# Side-chain changes in a minibinder against bacterial leucine–tRNA ligase

Target sequence: MERLSRELRHVTHRTLRKVSEDITTYKWNTLLAALMEFNNYLMKARDSAVYGTPAWDEALDMLLLMLAPETPHIAEELWQRRRGDEAFDPARSIHVQPWPAYEPALAQADMVTLVVQVNGKVREKLELPADVDEAAARAAALASPTIQKWLEGKQVRKVIYAGGKLINIVVS

Starting binder sequence: GVEKVIESNLEDFKKVAKKYGREGTTEKFKEDLYHRYNMFLKALNDDDDDDSDDEKEAKALNLLKTMSKLVIKVIDLIN

In silico complex, binder last:
């Protein structure tokens, strides 16, 4: 119960951070993708013990608040339905609610440790977001000042990426 | 066009709205769709990229389709 609520609150606040950034920088593709992923997560979580808890209610409220600028009429309809309101009351409208603040500690992205080798010897460990793709992992490894020192005066022959946890830079 | 995309999204919305007894919200969702399309297009026109008018319209329509799918999923989640 407590772990499931913490996980849901993490996902909720991480989503809120992402959407808050995207809405101010007009990145609607990534904003909508983040909300889609959040909704898909909630669809699965609905079948778990987190359903009906305060963390669940927070998640649904945040989802509607984030949707309100995009589709204001539908967000208002769903907001009233969740509160059980029989008639529209302007004082209770979703549109008089402040934009929610995320908790940075809850929003912290999951991190993984990427081991970076040069010619098979570990030379660096990087903390990267768990969802980092191969291209971003390669770029981060090659940009490391520590790795740059080990590459000085050498030619990169290939970069081997293994399972999101290891990069081996082969040099000569 | 935009009208064909909006009518298609409204058909999907009507099915969900009927299922949960909210058929009366269809005209409000139509207003949301037209408003949001115009806002996406305005922002794309204010952007300093090299997209043609046709490319900007296509981007705005894709955003609208994605938003419509999201709204339908949210209604299904909550009800």
């Amino acid at each position: 119960m407590e772990r499931l609520s913490r996980e849901l609150r993490h996902v909720t606040h991480r989503t809120l951070r992402k959407v808050s950034e995207d809405i101010t920088t007009y990145k609607w593709n990534t904003l909508l993708a983040a909300l889609m992923e959040f909704n898909n997560y909630l669809m699965k979580a609905r079948d778990s013990a987190v359903y009906g808890t305060p963390a669940w209610d927070e998640a649904l409220d945040m989802l509607l608040l984030m949707l309100a600028p995009e589709t204001p009429h539908i967000a208002e309809e769903l907001w009233q339905r969740r509160r059980g309101d029989e008639a529209f009351d302007p004082a209770r409208s979703i549109h008089v609610q402040p934009w929610p603040a995320y908790e940075p500690a809850l929003a912290q992205a999951d991190m993984v440790t990427l081991v970076v080798q040069v010619n098979g010897k570990v030379r660096e460990k990087l903390e990267l977001p768990a969802d980092v793709d191969e291209a971003a992992a390669r770029a981060a490894a090659l940009a490391s000042p520590t790795i740059q020192k080990w590459l000085e005066g050498k030619q990169v022959r290939k970069v081997i990426y293994a399972g999101g946890k290891l990069i081996n830079i082969v040099v000569s | 066009g935009v009208e064909k995309v909006i009518e298609s999204n409204l058909e999907d919305f009507k099915k969900v709205a009927k299922k949960y007894g909210r058929e009366g919200t269809t005209e409000k969702f139509k207003e949301d769709l037209y408003h949001r399309y115009n806002m996406f297009l305005k922002a794309l026109n204010d952007d300093d990229d090299d997209d043609s008018d046709d490319e900007k319209e296509a981007k705005a329509l894709n955003l609208l389709k994605t938003m419509s799918k999201l709204v339908i999923k949210v209604i299904d989640l909550i009800n």

The site on the ligase was largely helical. Target residues Trp28, Leu32, Leu35, Met36, Leu60, Leu63, Leu67, Ile74 and Leu78 offered a nonpolar surface, alongside the polar side chains of Glu70, His73, Glu77 and Arg81. The 79-residue binder laid its third helix along the nonpolar surface, while its second helix met the stretch from target Pro69 to Arg81.

All structures and binding outcomes here were computed, not measured. Each design was compared with the parent sequence, meaning the best one found up to that point.

## Design 1: Arg22Met

Arg22Met, in the binder's second helix, strengthened the modelled interaction. The arginine had formed a salt bridge with target Glu77, but it also lay against the like-charged target Arg81. Methionine gave up the salt bridge, stayed against Arg81 and reached target Leu78, while binder Ile78 gained contact with target Leu60. Relief of charge repulsion and added nonpolar contact probably outweighed the lost ion pair. The change was carried forward.

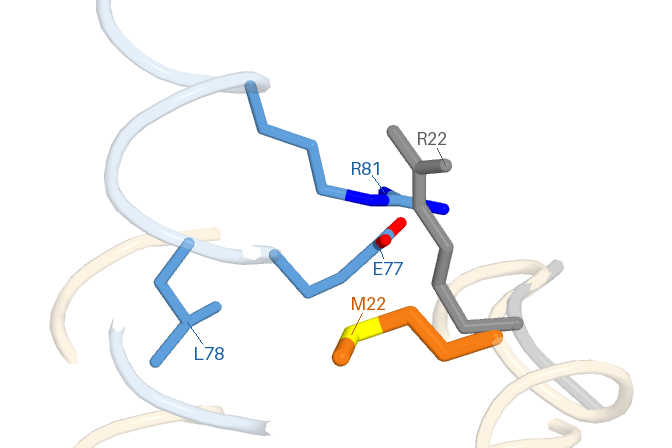
Arg22Met is shown with the old side chain in gray, the new one in orange, and target Glu77, Leu78 and Arg81 in blue. The close-ups each come from a single predicted structure, whose polar contacts are dashed; only those that persist from model to model count as bonds in the text.

## Design 2: Lys28Tyr

Lys28Tyr left predicted binding about the same. Both side chains rested against target His73 from the second helix. Binder Met22 gained contact with target Glu77, while binder Glu31 lost its hydrogen bond to His73. The ring found no new partner, and Lys28 was retained.

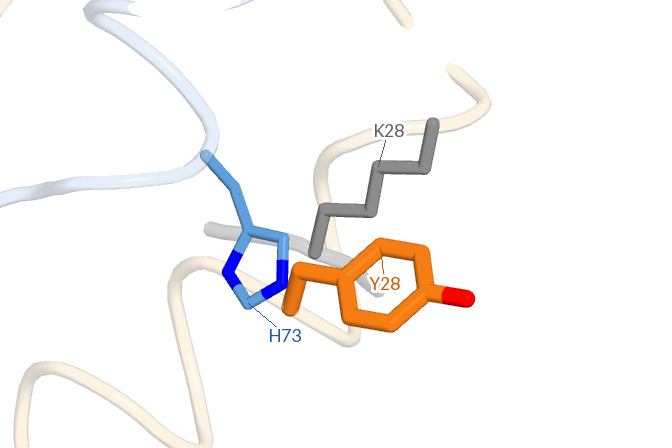
Lys28Tyr is shown beside target His73.

## Design 3: Thr25Gln

With Thr25Gln, also in the second helix, the modelled interaction was essentially unchanged. Glutamine kept threonine's contact with target Glu77 and added a hydrogen bond to it. Such a bond may do little more than replace those that both groups make with water. The parent sequence stayed as it was.

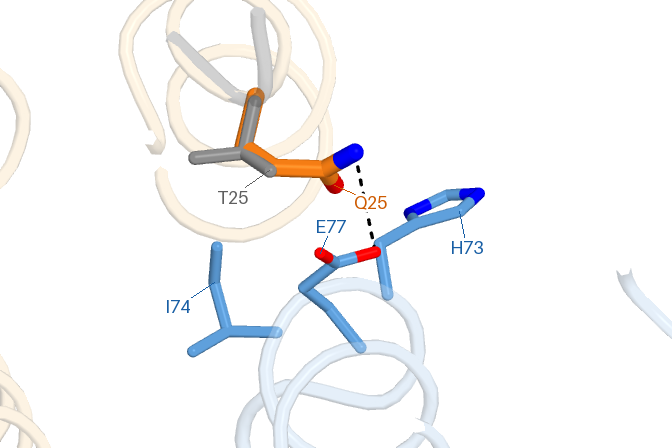
Thr25Gln is shown with target His73, Ile74 and Glu77.

## Design 4: Lys15Asp, Arg36Phe and Leu63Tyr

Together, Lys15Asp, Arg36Phe and Leu63Tyr were expected neither to help nor to hurt. Position 15, in the first helix, had no lasting target contact in either form. In the second helix, Arg36 had made a salt bridge with target Glu70 and hydrogen bonds to the backbone of target Pro69 and Glu70; phenylalanine simply lay against Glu70 and target Leu32. In the third helix, Tyr63 stayed beside target Asn29 but exchanged target Trp28 for Leu32. Gains and losses may have cancelled, and none of the changes was kept.

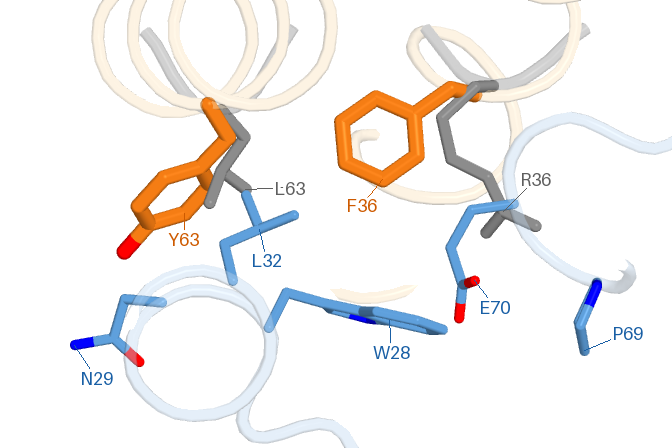
Arg36Phe and Leu63Tyr are shown with target Trp28, Asn29, Leu32, Pro69 and Glu70.

## Design 5: Met67Phe

Met67Phe, in the third helix, was expected to help. Phenylalanine touched the same target residues as methionine, namely Leu32, Glu70 and Thr71, so its rigid ring may have filled that space better in this sequence. Nearby, binder Asp32 gained a hydrogen bond to target Thr71 and lost its hold on target His73. Binder Asn79 also gained a hydrogen bond to target Arg81. This design became the parent sequence.

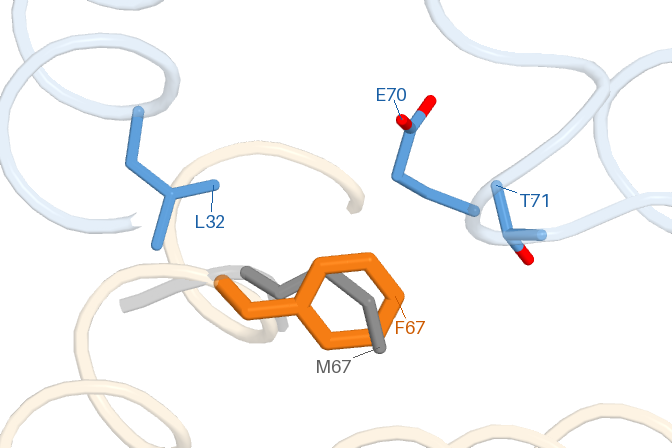
Met67Phe is shown among target Leu32, Glu70 and Thr71.

## Design 6: Asn9Ala, Leu63Gln and Ile75Val

The combination of Asn9Ala, Leu63Gln and Ile75Val weakened the modelled interaction. Binder position 9 had no persistent target contact before or after. Gln63 formed a hydrogen bond with target Asn29 but lost leucine's contact with target Trp28. The shorter Val75 only grazed target Ile74 and Leu78, whereas isoleucine had sat against Ile74. Reduced nonpolar contact along the third helix was a plausible cause, although no change was isolated. The design was set aside.

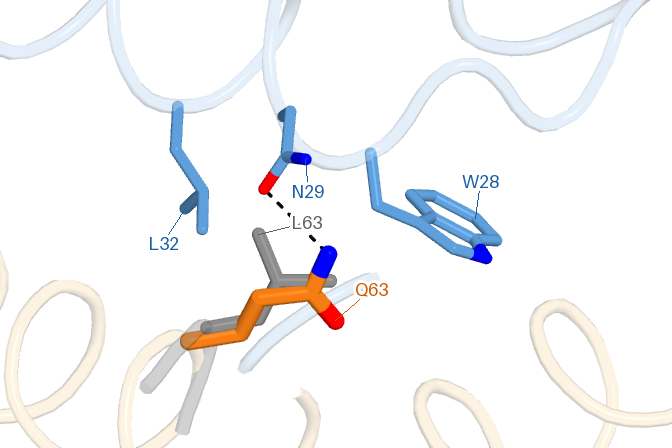
Leu63Gln is shown with target Trp28, Asn29 and Leu32.

## Design 7: Thr25Gln, Arg36Val and Phe67Met

When Thr25Gln and Arg36Val were combined with the reversion Phe67Met, the modelled interaction got stronger. Gln25 hydrogen-bonded to target Glu77 and gave up threonine's contact with target Ile74. In the parent sequence, Arg36 had touched target Glu70 without a salt bridge, and the compact valine preserved that contact. Met67 had the same neighbours as phenylalanine. Binder Glu31 and Asp32 recovered their hydrogen bonds to target His73, while Asp32 lost the one to target Thr71.

Thr25Gln alone had been neutral and Phe67 had earlier been favored, so the gain may have come from Val36 or from the changes acting together. All three were carried forward.

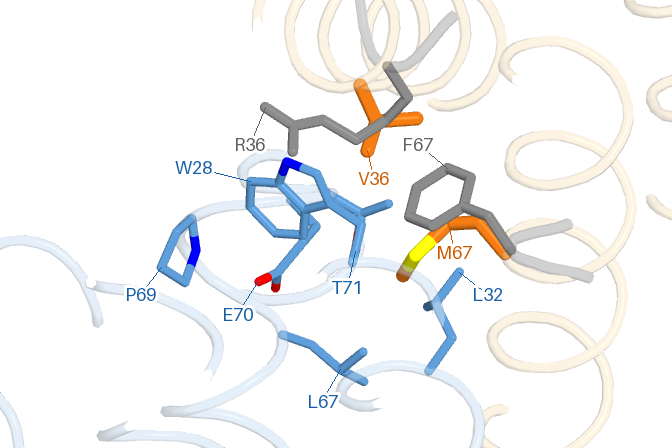
Phe67Met and Arg36Val are shown with target Trp28, Leu32, Leu67, Pro69, Glu70 and Thr71.

## Design 8: His35Tyr

His35Tyr made little difference to predicted binding. From the second helix, histidine had contacted target Glu70 and Pro72 and hydrogen-bonded to the backbone of target Pro69. Tyrosine kept the contacts without the bond, suggesting that the bond was dispensable or that the larger ring compensated. His35 was retained.

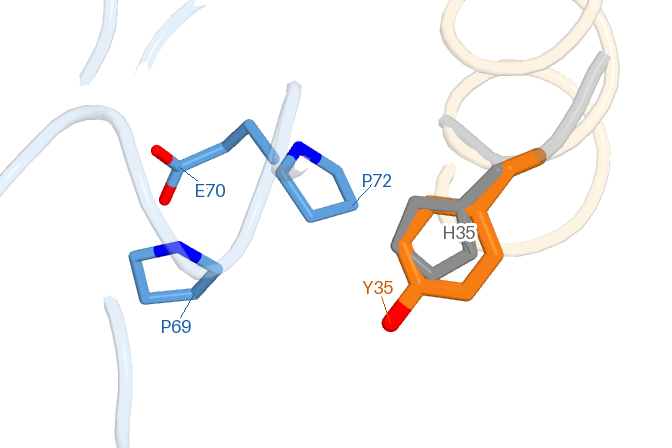
His35Tyr is shown beside target Pro69, Glu70 and Pro72.

## Design 9: Met22Glu, Phe40Tyr and Thr66Met

As a set, Met22Glu, Phe40Tyr and Thr66Met were expected to hurt. Glu22 formed a salt bridge with target Arg81, but it approached the like-charged target Glu77 and lost target Leu78. The hydrogen bond from binder Gln25 to Glu77 also disappeared. Tyr40, in the second helix, kept target Trp28 and added target Leu32, which position 66 in the third helix touched both before and after.

With Glu77 and Arg81 so close together, either charge at position 22 probably met some repulsion, although the other changes could also have contributed. None was kept.

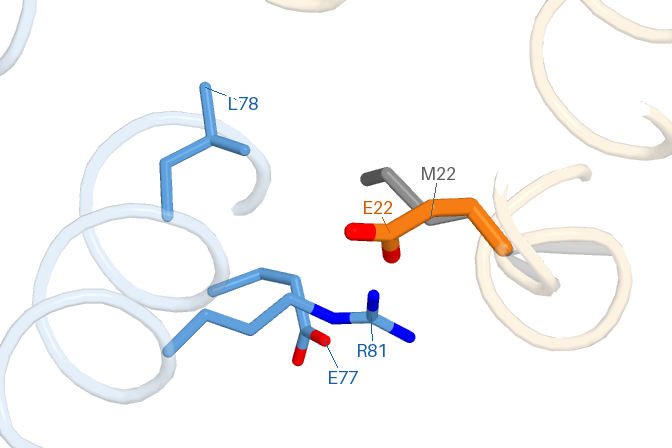
Met22Glu is shown with target Glu77, Leu78 and Arg81.

## Design 10: Val16Ile

The modelled interaction held steady with Val16Ile. Neither side chain at this first-helix position made lasting contact with the target, which probably explained the result. Val16 remained.

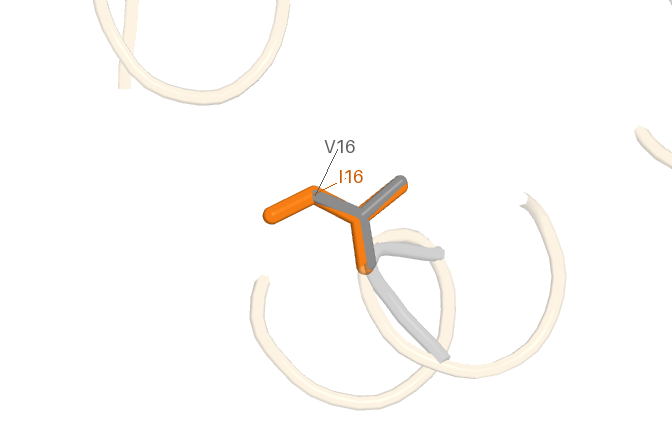
Val16Ile is shown with no target residue near enough to draw.

## Design 11: Tyr20Phe, Phe29Asp and Leu70Phe

After Tyr20Phe, Phe29Asp and Leu70Phe, the modelled interaction got weaker. Binder position 20 kept the hydrogen bond from its backbone to target Arg81. In the second helix, Phe29 had covered target Ile74, which aspartate scarcely reached. In the third helix, Phe70 retained target Leu35 and Met36 but traded target Leu67 for Leu32 and Asn39, and binder Leu63 lost target Trp28. A charge beside nonpolar Ile74, a poorly fitting ring at position 70, or both could have been responsible. The parent sequence was retained.

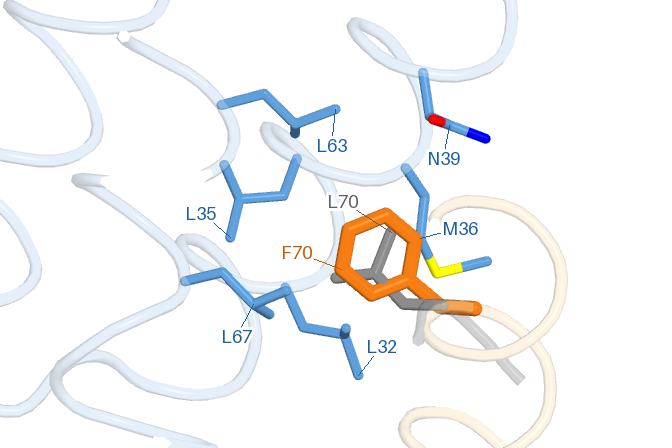
Leu70Phe is shown among target Leu32, Leu35, Met36, Asn39, Leu63 and Leu67.

## Design 12: Asp49Thr

Asp49Thr had no appreciable effect on predicted binding. It removed a negative charge from a binder loop, at a position where neither residue engaged the target steadily. The change was not adopted.

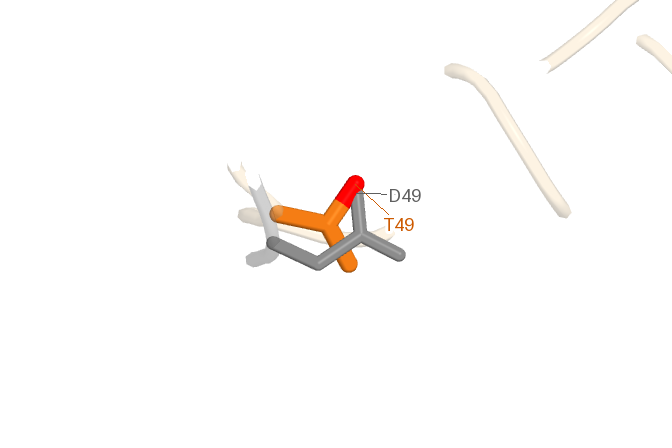
Asp49Thr is shown without target residues, none being close enough to draw.

## Design 13: Met39Ile

Met39Ile was expected to be neutral. Both side chains leaned on target Trp28 from the second helix, so this contact appeared to accept a flexible or a branched nonpolar residue. Met39 stayed in place.

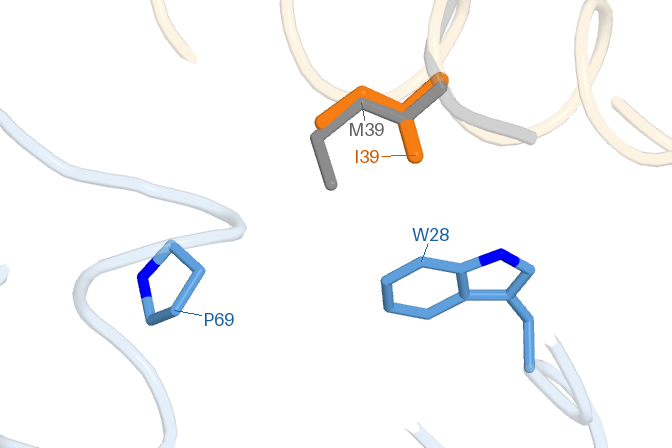
Met39Ile is shown with target Trp28 and Pro69.

## Design 14: Tyr20His, Met22Arg and Ile75Phe

Tyr20His, Met22Arg and Ile75Phe together left the modelled interaction about level. The binder backbone at positions 20 and 21 lost its hydrogen bonds to target Arg81. Arg22 regained its salt bridge with target Glu77, again close to the positive Arg81, and Phe75 kept isoleucine's contacts with target Ile74 and Leu78. Elsewhere, binder Lys28 paired with Glu77 and binder Ala43 reached target Tyr26. These additions may have offset the return of arginine, but the effects could not be separated. The changes were not carried forward.

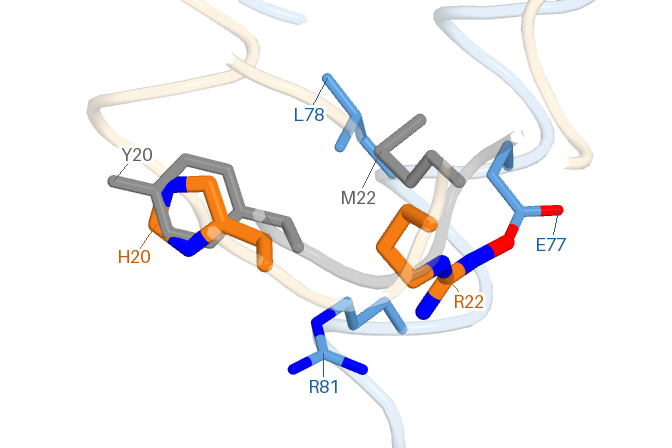
Met22Arg and Tyr20His are shown with target Glu77, Leu78 and Arg81.

## Design 15: His35Gln

Predicted binding was much the same with His35Gln. Glutamine preserved the hydrogen bond to the backbone of target Pro69 and the contact with target Pro72, but no longer touched target Glu70. Taken with the tyrosine variant, this suggested a tolerant position. Histidine was kept.

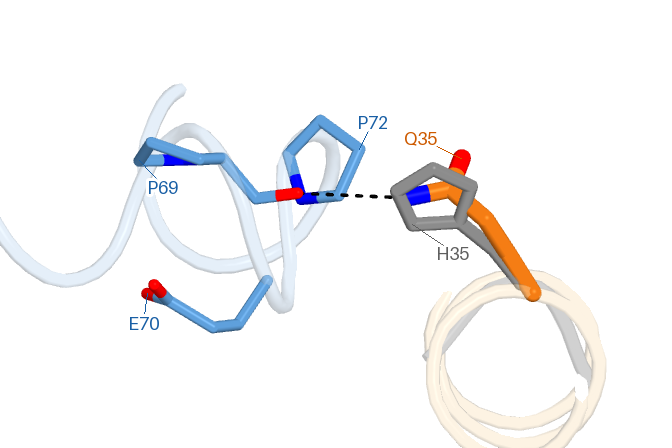
His35Gln is shown next to target Pro69, Glu70 and Pro72.

## Design 16: Phe13Tyr, Glu31Ile and Asp32Tyr

Phe13Tyr, Glu31Ile and Asp32Tyr made the modelled interaction far weaker. Tyr13, in the first helix, still touched target Ile74. In the second helix, Ile31 lost glutamate's hydrogen bond to target His73 and found no replacement. Asp32 had hydrogen-bonded to the backbone of His73 and Ile74; tyrosine instead bonded to the backbone of target Pro69 and lay along target Glu70, Thr71 and Pro72. Binder His35 lost its own bond to Pro69, and binder Gln25 its bond to target Glu77.

A small carboxylate suits the exposed backbone amides near the start of a helix. Losing that arrangement was a likely contributor, although Asp32Tyr was never tried alone. The design was discarded.

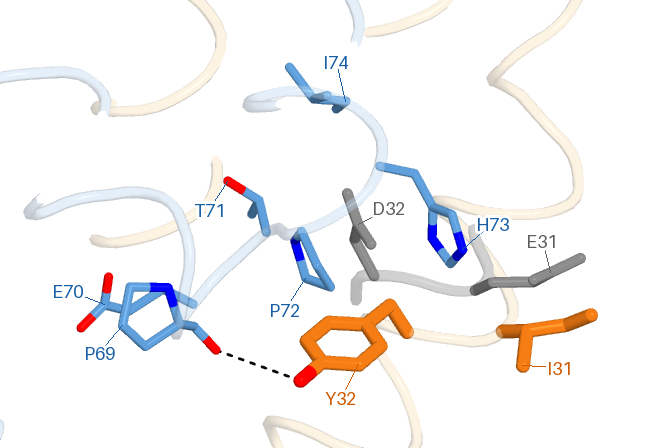
Asp32Tyr and Glu31Ile are shown with target Pro69, Glu70, Thr71, Pro72, His73 and Ile74.

## Final sequence: Arg22Met, Thr25Gln and Arg36Val

Design 7 was the best overall. Its interface was predicted with confidence, and its modelled interaction was far stronger than that of the starting binder.

Final binder sequence: GVEKVIESNLEDFKKVAKKYGMEGQTEKFKEDLYHVYNMFLKALNDDDDDDSDDEKEAKALNLLKTMSKLVIKVIDLIN

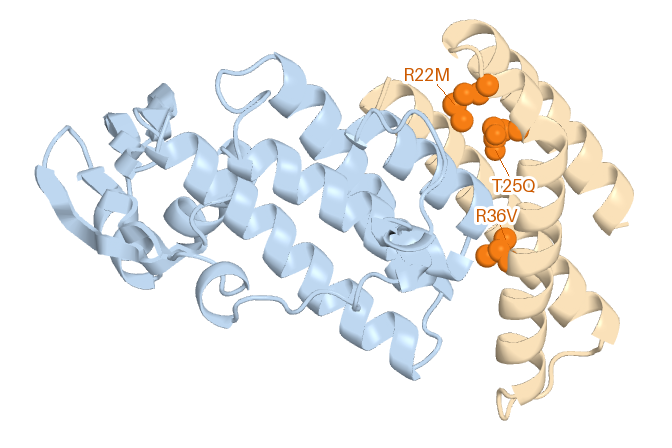
The whole final complex is shown with the target in pale blue, the binder in pale orange and the side chains that differ from the start as orange spheres.

## What the predictions favored

The predictions favored a nonpolar face on the binder's third helix. Leu63 met target Trp28, Leu70 reached target Leu35, Met36 and Leu67, and Ile75 covered target Ile74 and Leu78. Binder Val74, Leu77 and Ile78 extended this face but were never varied. Position 67 suited a large nonpolar residue: phenylalanine was favored as a single change, although the best design carried methionine.

On the second helix, the clearest preference was for uncharged methionine over arginine at position 22, beside target Glu77 and Arg81. The best design also had nonpolar Phe29 on target Ile74, Met39 and Phe40 on target Trp28, and a compact Val36 by target Glu70. Its hydrogen bonds included those from Gln25 to target Glu77, from Glu31 to target His73, and from Asp32 to the target backbone. Binder positions 16, 28, 35, 39 and 49 tolerated the substitutions tried without predicted gain.

The features to avoid were inferred from combined changes and were therefore less certain. The predictions disfavored designs that put a negative charge at binder position 22, paired a polar residue at 63 with a smaller one at 75, or paired aspartate at 29 with an aromatic ring at 70. They most strongly disfavored the design in which bulkier, uncharged residues replaced the carboxylates at positions 31 and 32.